A Minibinder for the Manganese Transport Regulator

The target is a bacterial manganese transport regulator from the Terrabacteria group, possibly one domain of the full protein. The site is a mostly helical surface, with neighbouring loops, that mixes hydrophobic and charged side chains.

Target sequence: MSADADPLITPAMRDYLKAIYRLGRTGEPVATQHLAESLSVSPPSVTSMAKRLDVLGLVRHARYHGVALTPAGELVALRAIRRCRLIERYLVETLGYASEEVHAEAQRLEHHVSEELAARIAAALGLRAVTSGGGASVASTGTGGAGAEER

Starting binder, 72 residues: MSKKEYTDEQLEELVQDFIDIYLPGPPVGSPEFKEFVKNDEALERFIREYFLERYGDPELVERAKKVLKRLA

Predicted complex (target, then binder):
Amino acid sequence: MSADADPLITPAMRDYLKAIYRLGRTGEPVATQHLAESLSVSPPSVTSMAKRLDVLGLVRHARYHGVALTPAGELVALRAIRRCRLIERYLVETLGYASEEVHAEAQRLEHHVSEELAARIAAALGLRAVTSGGGASVASTGTGGAGAEER
Amino acid sequence: MSKKEYTDEQLEELVQDFIDIYLPGPPVGSPEFKEFVKNDEALERFIREYFLERYGDPELVERAKKVLKRLA
């Protein structure tokens, strides 16, 4: 089953996975201290979250070796990064936001955008729906970009 | 040695999302994207500049190239 839209993966977990993706490269572990600084949370909070993500199979966490994404974790991270990028594009291209304002606005919005709104944003940009598999109806796009497994 | 084991399905998803994030142009899945990826020069440049730089694994990169050609 696809790793996108799993209800066990919380918004906070997605924030962690995105941070691990951005701070690390090619499976390199990210130190828990770097994650704590990046996310503005305590090191014990990072350790607690890393253990939960490890149980879910989304990272590998070893004491003193840091945190690295698994293949499944990479997919979740990229999907979450893509979602944020699409919100940014929508704000700029459709609503006229300035490029220097858009990151902060997208960050405020991303966890409050419903799966349906995310799908409609993707459709408005001409993209496949990525979050709920069938959230973008054929009627809303008219192009056949109405959901996950069209191809 | 391979450090990451992606299934073909996982790799297809990863590649599509990666393109949507990093390729400035038509989104993956659009008709415009399908015309864009038929341009082998653009695809090879994207793979070399972005995908290889991120992943650094020649075997994974070759699998990703095959995915991209199938998406065309």

Every structure and outcome here is computed, with binding judged from models of the complex rather than from experiment. Each step makes substitutions in the best binder so far, the incumbent, and is compared with it. The starting design is the first incumbent.

What happens with Leu14→Glu + Glu53→Leu? Predicted affinity is far lower, and the variant has no reliable pose. In the incumbent, Leu14 on the binder's first helix packs against the target's Leu75 and Leu78, while Glu53 on the third helix forms a salt bridge with the target's Arg25. Placing a charge against two leucines is plausibly costly, though the substitutions are not tested separately.

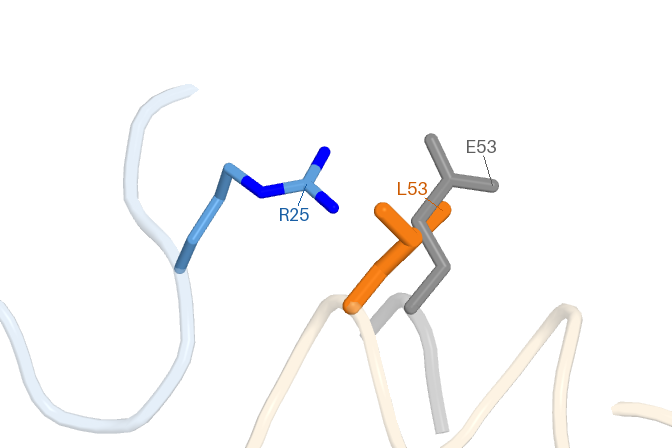
Glu53→Leu near the target's Arg25, overlaid on the incumbent's pose, with the old side chain gray, the new one orange and target residues blue. Here and below, any dashes link polar atoms that lie close in one sampled model; the discussion ignores those that don't recur across predictions.

How does Gly25→Phe + Tyr55→Asp fare? It ranks far worse, with no dependable placement. The binder's loop residue Gly25 only grazes the target's Arg89, but Tyr55, on the third helix, packs against and hydrogen-bonds to the target's Glu74. Aspartate would bring like charges together there, and replacing glycine may also strain the loop.

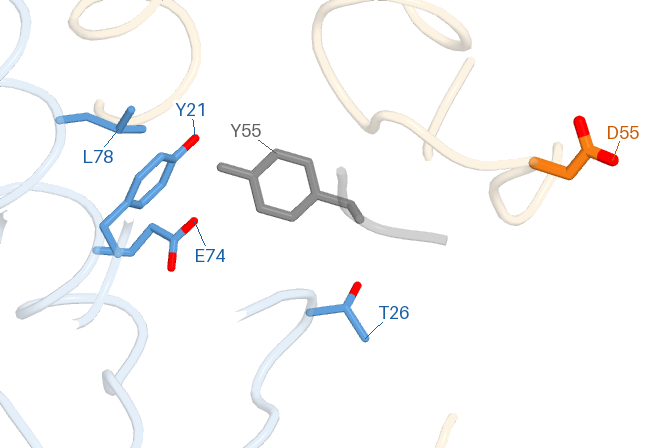
Tyr55→Asp overlaid on the incumbent's pose, with target Tyr21, Thr26, Glu74 and Leu78.

What does Phe18→Tyr + Gly29→Gln + Arg54→Gln do? It is predicted to be very harmful, and the complex becomes uncertain. The binder's Phe18 and Gly29 have little or no target contact. Its Arg54, however, forms a salt bridge with the target's Glu74, packs on Tyr21 and hydrogen-bonds to the backbone of Tyr21 and Gly24. Shorter, neutral glutamine probably cannot maintain that network.

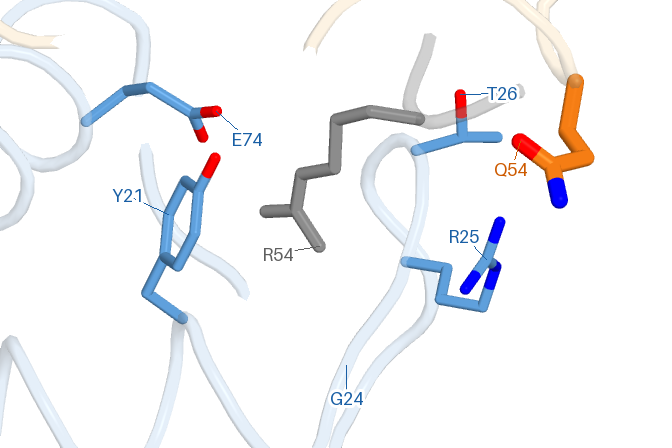
Arg54→Gln overlaid on the incumbent's pose, with target Tyr21, Gly24 and Glu74.

And Ile21→Met + Pro27→Glu? This is expected to be a much weaker binder, and it cannot be placed with confidence. The binder's Ile21, on the first helix, rests against the target's Leu78, Ile81 and Arg82, and its loop residue Pro27 against the target's Gly126 and Leu127. Methionine is hydrophobic too, but may fit less well than branched isoleucine.

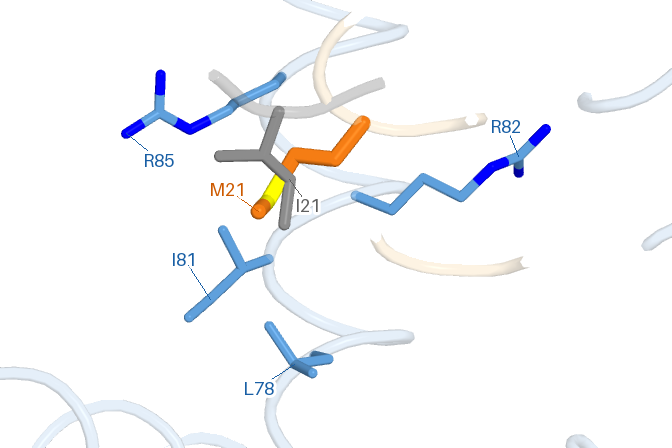
Ile21→Met beside target Leu78, Ile81, Arg82 and Arg85.

Where does Asp20→Ser + Ile21→Thr + Ser30→Arg rank? It ranks far worse, without a convincing pose. The binder's Ser30 has no lasting target contact, whereas its Asp20, on the first helix, forms a salt bridge with the target's Arg82. Serine cannot supply that charge, and threonine offers less hydrophobic surface than Ile21. Either loss could matter.

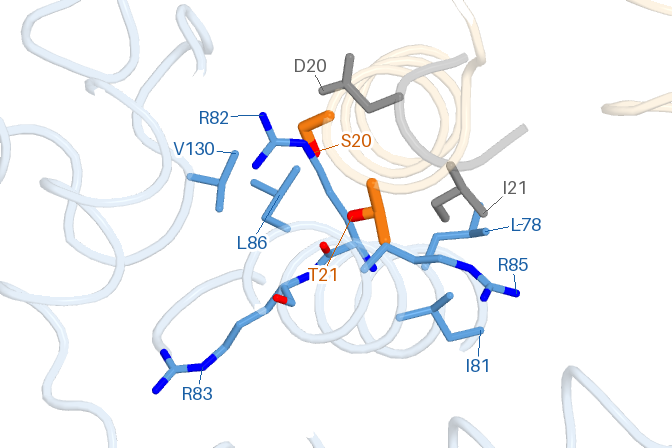
Ile21→Thr + Asp20→Ser overlaid on the incumbent's pose, with target Leu78, Ile81 and Arg82.

What follows from Lys4→Asn + Asp20→Asn + Leu71→Phe? Predicted affinity is much lower, and the docking is unreliable. Lys4, in the binder's opening loop, pairs with the target's Glu74, as Asp20 does with the target's Arg82. Neutral asparagines can form neither salt bridge, which may explain the result. The binder's Leu71 lies off the interface.

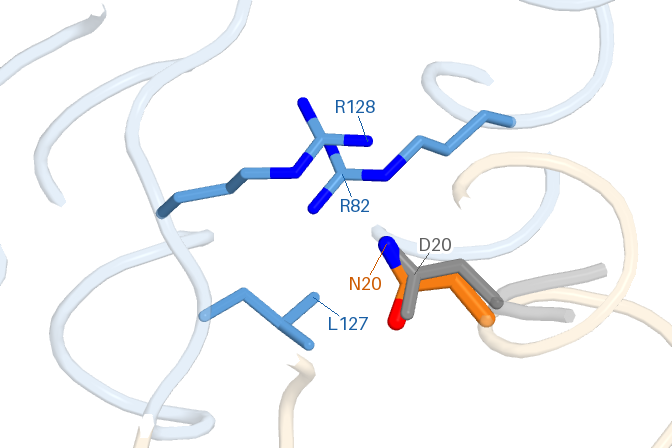
Asp20→Asn overlaid on the incumbent's pose, with target Arg82, Leu127 and Arg128.

What about Gln16→Lys + Asp17→Asn + Asp20→Leu, all on the first helix? The variant is a far poorer predicted binder, and its pose moves. Lys16 loses the glutamine's contact with the target's Arg128. Asn17 still touches the target's Arg79 and hydrogen-bonds to Arg82, but without the aspartate's salt bridges, and Leu20 merely packs on Arg82. Leaving that arginine with no acidic partner may contribute.

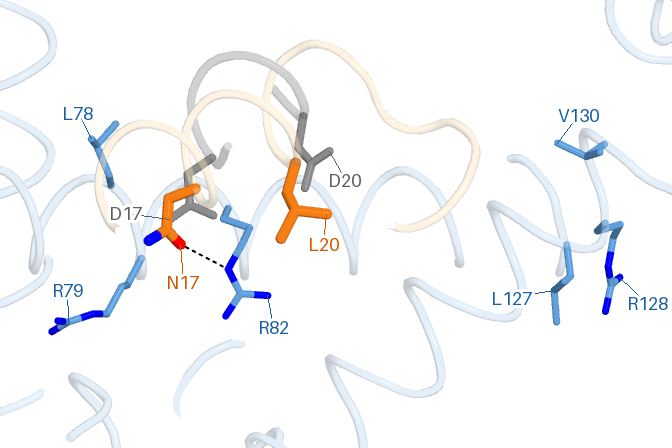
Asp17→Asn + Asp20→Leu beside target Arg79, Arg82 and Arg128.

How does Asp20→Arg + Val28→Arg + Arg54→Tyr compare? It is predicted to be severely harmful, yielding no trustworthy complex. The binder's Val28 has no regular target contact. Arg20 would face the target's Arg82 with a like charge, and Tyr54 cannot form a salt bridge with the target's Glu74, so both are plausible causes.

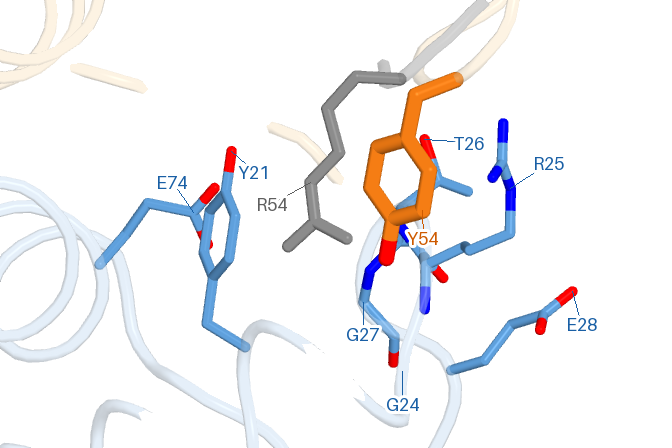
Arg54→Tyr overlaid on the incumbent's pose, with target Tyr21, Gly24 and Glu74.

What is the effect of Lys4→Leu + Asp20→Phe + Tyr55→Met? A much weaker binder is expected, with no settled pose. Hydrophobic side chains replace the binder's salt bridges to the target's Glu74 and Arg82, along with the tyrosine's hydrogen bond to Glu74. These charged target residues probably need polar partners.

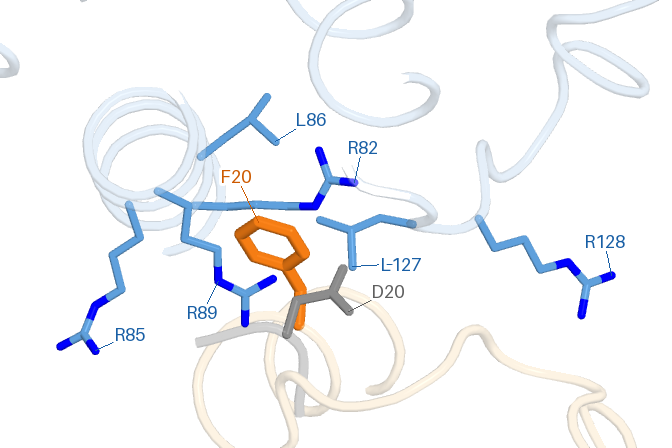
Asp20→Phe beside target Arg82, Arg85, Leu86 and Arg89.

What comes of Leu14→Phe + Arg54→Glu + Leu71→Tyr? It ranks far worse, and its position on the target is unresolved. The binder's Glu54 would put a negative charge beside the target's Glu74, and Phe14 may be too bulky against the target's Leu75 and Leu78. Binder position 71 has no contact to lose.

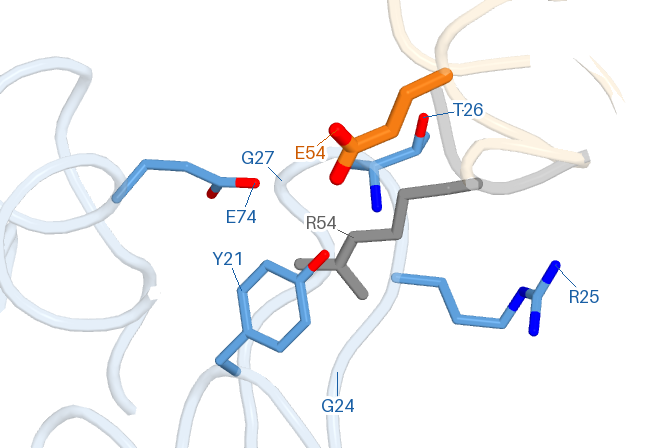
Arg54→Glu overlaid on the incumbent's pose, with target Tyr21, Gly24 and Glu74.

How is Tyr6→His + Gln10→Arg + Tyr55→Trp judged? Predicted affinity is far lower, with no credible pose. The binder's Tyr6, in the opening loop, packs on the target's Pro71, and Gln10 on the target's Leu75; more polar or charged replacements may suit these nonpolar partners poorly. Trp55 stays aromatic but lacks the hydroxyl that presumably bonds to the target's Glu74.

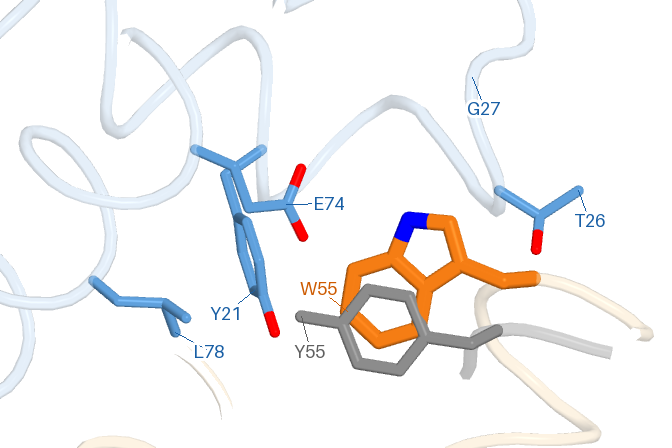
Tyr55→Trp overlaid on the incumbent's pose, with target Tyr21, Glu74 and Leu78.

What does Gln10→Tyr + Gln16→Tyr + Tyr55→Asn give? It gives a much poorer predicted binder that cannot be reliably docked. Large rings replace the glutamines touching the target's Leu75 and Arg128, while Asn55 is probably too short to meet the target's Glu74 as tyrosine does. The starting design is still the incumbent.

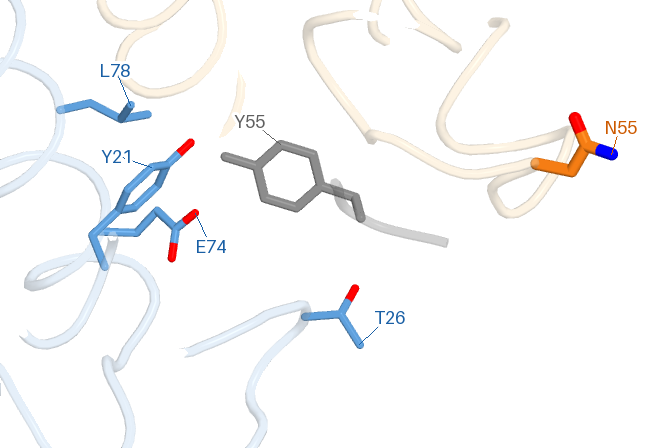
Tyr55→Asn overlaid on the incumbent's pose, with target Tyr21, Glu74 and Leu78.

What happens with Tyr6→Phe + Asp17→Tyr? Predicted affinity is higher, and this becomes the incumbent. Phe6 keeps the contact with the target's Pro71 and adds Glu74. Tyr17 gives up the aspartate's salt bridges but packs against the target's Leu75, Leu78, Arg79, Arg82 and Val130, with a hydrogen bond to Arg79. The pose shifts, and the binder's Lys4 gains packing on the target's Leu69 and Glu74. A ring covering leucines and arginine stems seems a good match, although the credit cannot be divided between the substitutions.

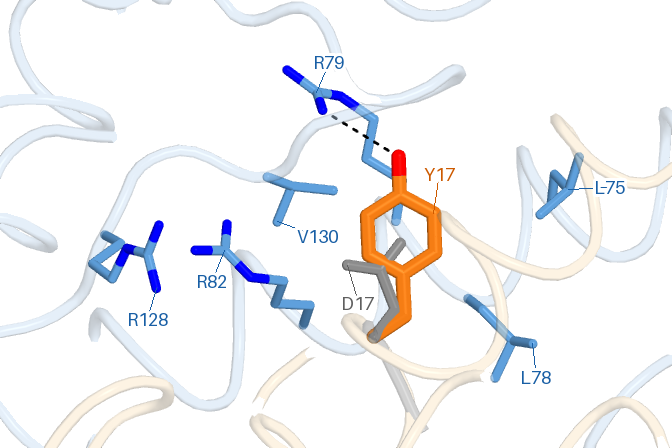
Asp17→Tyr among target Leu75, Leu78, Arg79, Arg82 and Val130.

How does Glu12→Gln + Pro27→Gln fare? It is predicted to be harmless but no real help, so the incumbent stays. Gln12 loses the glutamate's contacts with the target's Ser132 and Gly133. Gln27 keeps the packing on the target's Gly126 and Leu127 and adds a hydrogen bond to the backbone of Leu125. The pose shifts and other peripheral contacts lapse, so gains and losses may cancel.

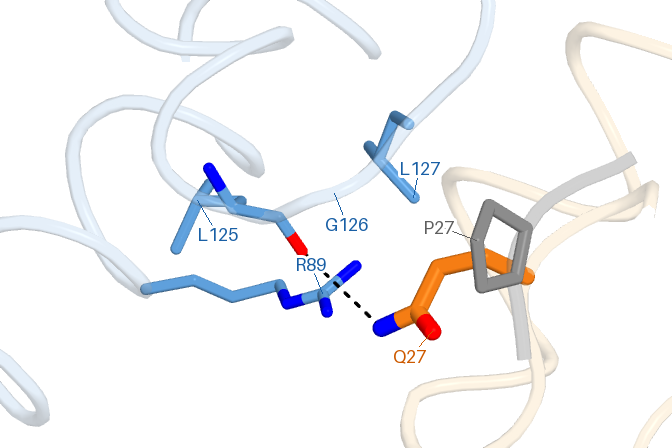
Pro27→Gln beside target Leu125, Gly126 and Leu127.

What about Phe6→Tyr + Glu9→Lys + Tyr17→Asp? It ranks worse and is set aside. Tyr6 touches only the target's Pro71, and Lys9 loses the glutamate's contact with the target's Ser132. Asp17 regains salt bridges to the target's Arg79 and Arg82 but abandons Leu75, Leu78 and Val130 as the pose moves. This suggests that broad packing serves better than charge here, though the reversal is not isolated.

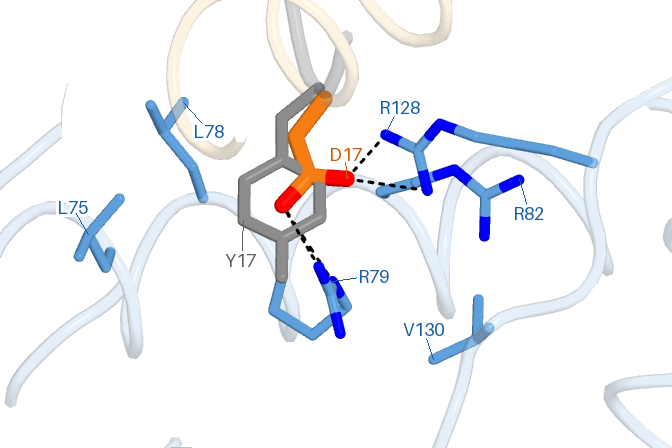
Tyr17→Asp among target Leu75, Leu78, Arg79, Arg82 and Val130.

What does Glu13→His + Pro27→Arg + Ile47→Val do? The variant is expected to be a stronger binder, and all three substitutions carry forward. On the first helix, His13 packs on the target's Val130 and Thr131, where glutamate touched Val130 and Ser132. Arg27 keeps the target's Leu127 and trades Gly126 for Leu125, while binder position 47 stays off the interface. The binder's Val28 now reaches the target's Arg128, and Glu53 loses its salt bridge to the target's Arg25. These modest changes do not clearly explain the gain.

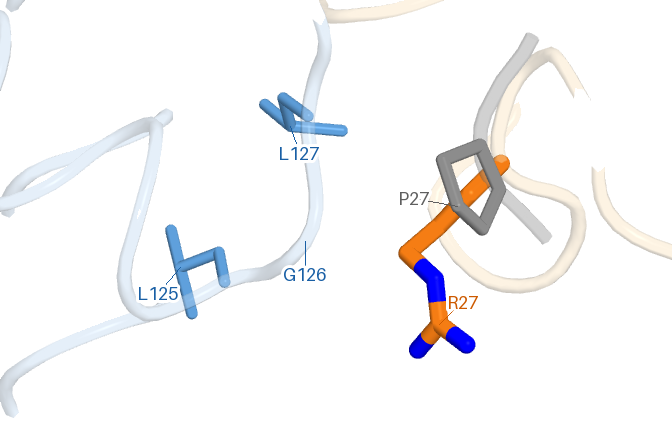
Pro27→Arg beside target Leu125, Gly126 and Leu127.

Where does Gln16→Leu + Phe18→Asn + Pro26→Tyr rank? It ranks better and takes over as the incumbent. Leu16 keeps the packing on the target's Val130 but loses a hydrogen bond to the backbone of Thr131. Asn18 only brushes the target's Leu78, on which phenylalanine packed, and Tyr26 makes no persistent contact. The benefit may be indirect: the binder's Tyr17 now hydrogen-bonds to the target's Asp4, and its Pro24 gains packing and a backbone hydrogen bond with the target's Arg89.

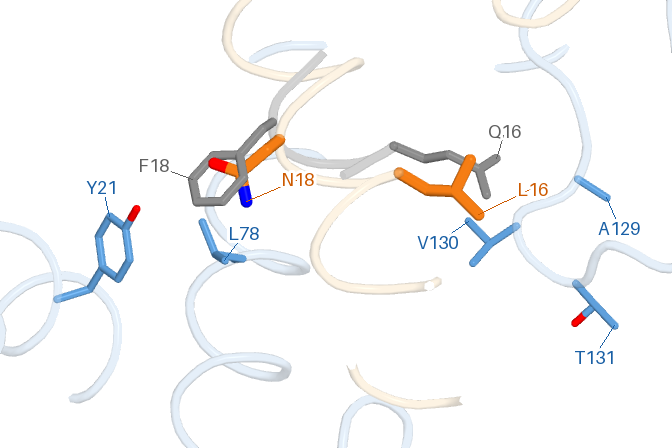
Gln16→Leu + Phe18→Asn with target Tyr21, Leu78, Val130 and Thr131.

What is the effect of Arg27→Pro + Glu53→Arg? The pair is predicted to be helpful and joins the incumbent. In the incumbent, the binder's Arg27 hydrogen-bonds to the backbone of the target's Leu125 but lies near the like-charged Arg89. Proline gives up that bond and keeps the packing on the target's Leu127, perhaps relieving repulsion. Binder position 53 hardly meets the target with either side chain, so its role is unclear.

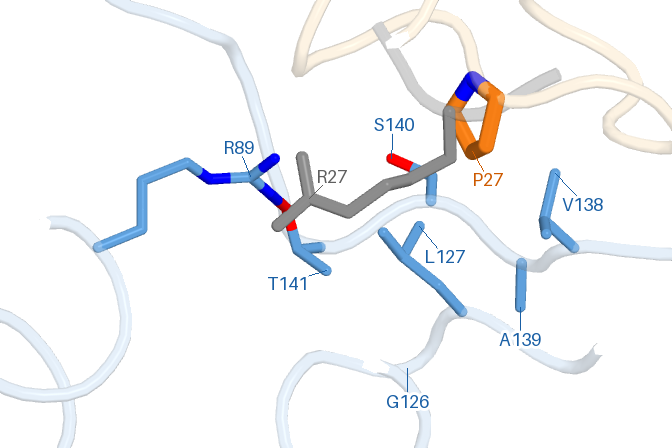
Arg27→Pro near target Arg89, Gly126 and Leu127.

How does Glu9→Gln + Arg54→Gly compare? Predicted affinity is far lower, no reliable pose remains, and the incumbent stands. The binder's Glu9 has no steady target contact in this design. Glycine removes the whole side chain that engages the target's Tyr21, Gly24 and Glu74, and may also destabilize the helix, making it the likelier cause.

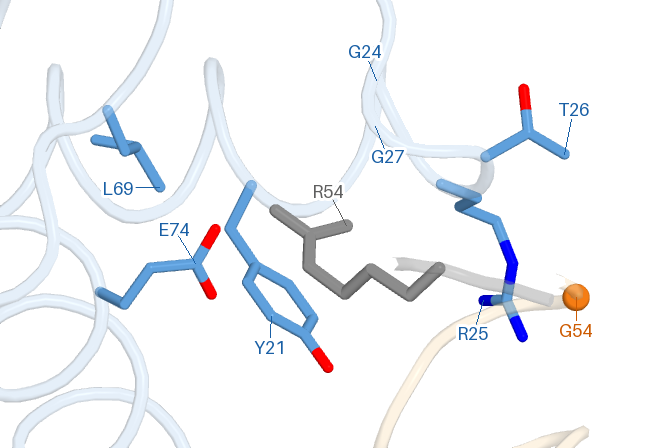
Arg54→Gly overlaid on the incumbent's pose, with target Tyr21, Gly24 and Glu74.

The best design overall carries Tyr6→Phe + Glu13→His + Gln16→Leu + Asp17→Tyr + Phe18→Asn + Pro26→Tyr + Ile47→Val + Glu53→Arg. It ranks far better than the start, and its interface is predicted with confidence.

Final binder: MSKKEFTDEQLEHLVLYNIDIYLPGYPVGSPEFKEFVKNDEALERFVREYFLRRYGDPELVERAKKVLKRLA

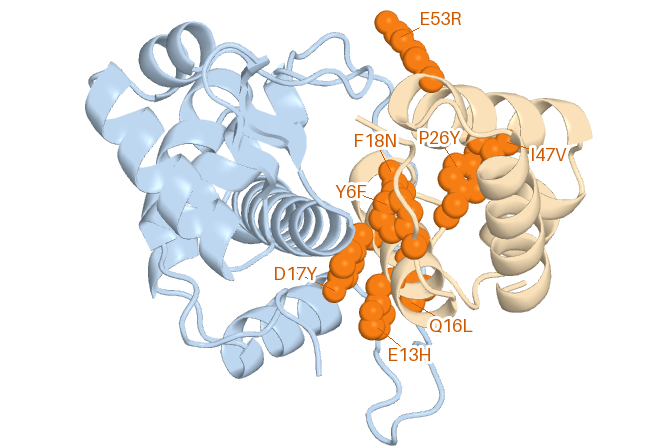
The whole final complex, with the target pale blue, the binder pale orange and side chains that differ from the start as orange spheres.

What this target wants has to be inferred from grouped substitutions, but the predictions favor a hydrophobic middle with matched charges on either side. In the middle, the binder's Leu14, Tyr17 and Ile21 cover the target's Leu75, Leu78, Ile81 and the stems of Arg79 and Arg82. Aliphatic side chains appear to suit positions 14 and 21, and a hydrogen-bonding aromatic ring position 17. The binder's Phe6 and Gln10 extend this packing over the target's Pro71 and Leu75.

On one side, the target's Glu74 is met by the binder's positive Lys4 and Arg54 and hydrogen-bonding Tyr55, with Arg54 also holding the target's Tyr21 and Gly24. On the other, the target's Arg82 is met by the binder's negative Asp20. Binder position 27 is more tolerant, and position 53 needs no salt bridge.

The predictions argue against acids facing the target's Glu74, positive charges facing its Arg82, and probably a positive charge near its Arg89. They also favor leaving the binder's Lys4, Gln10, Leu14, Asp20, Ile21, Arg54 and Tyr55 alone, since every variant that replaces one of them ranks far worse.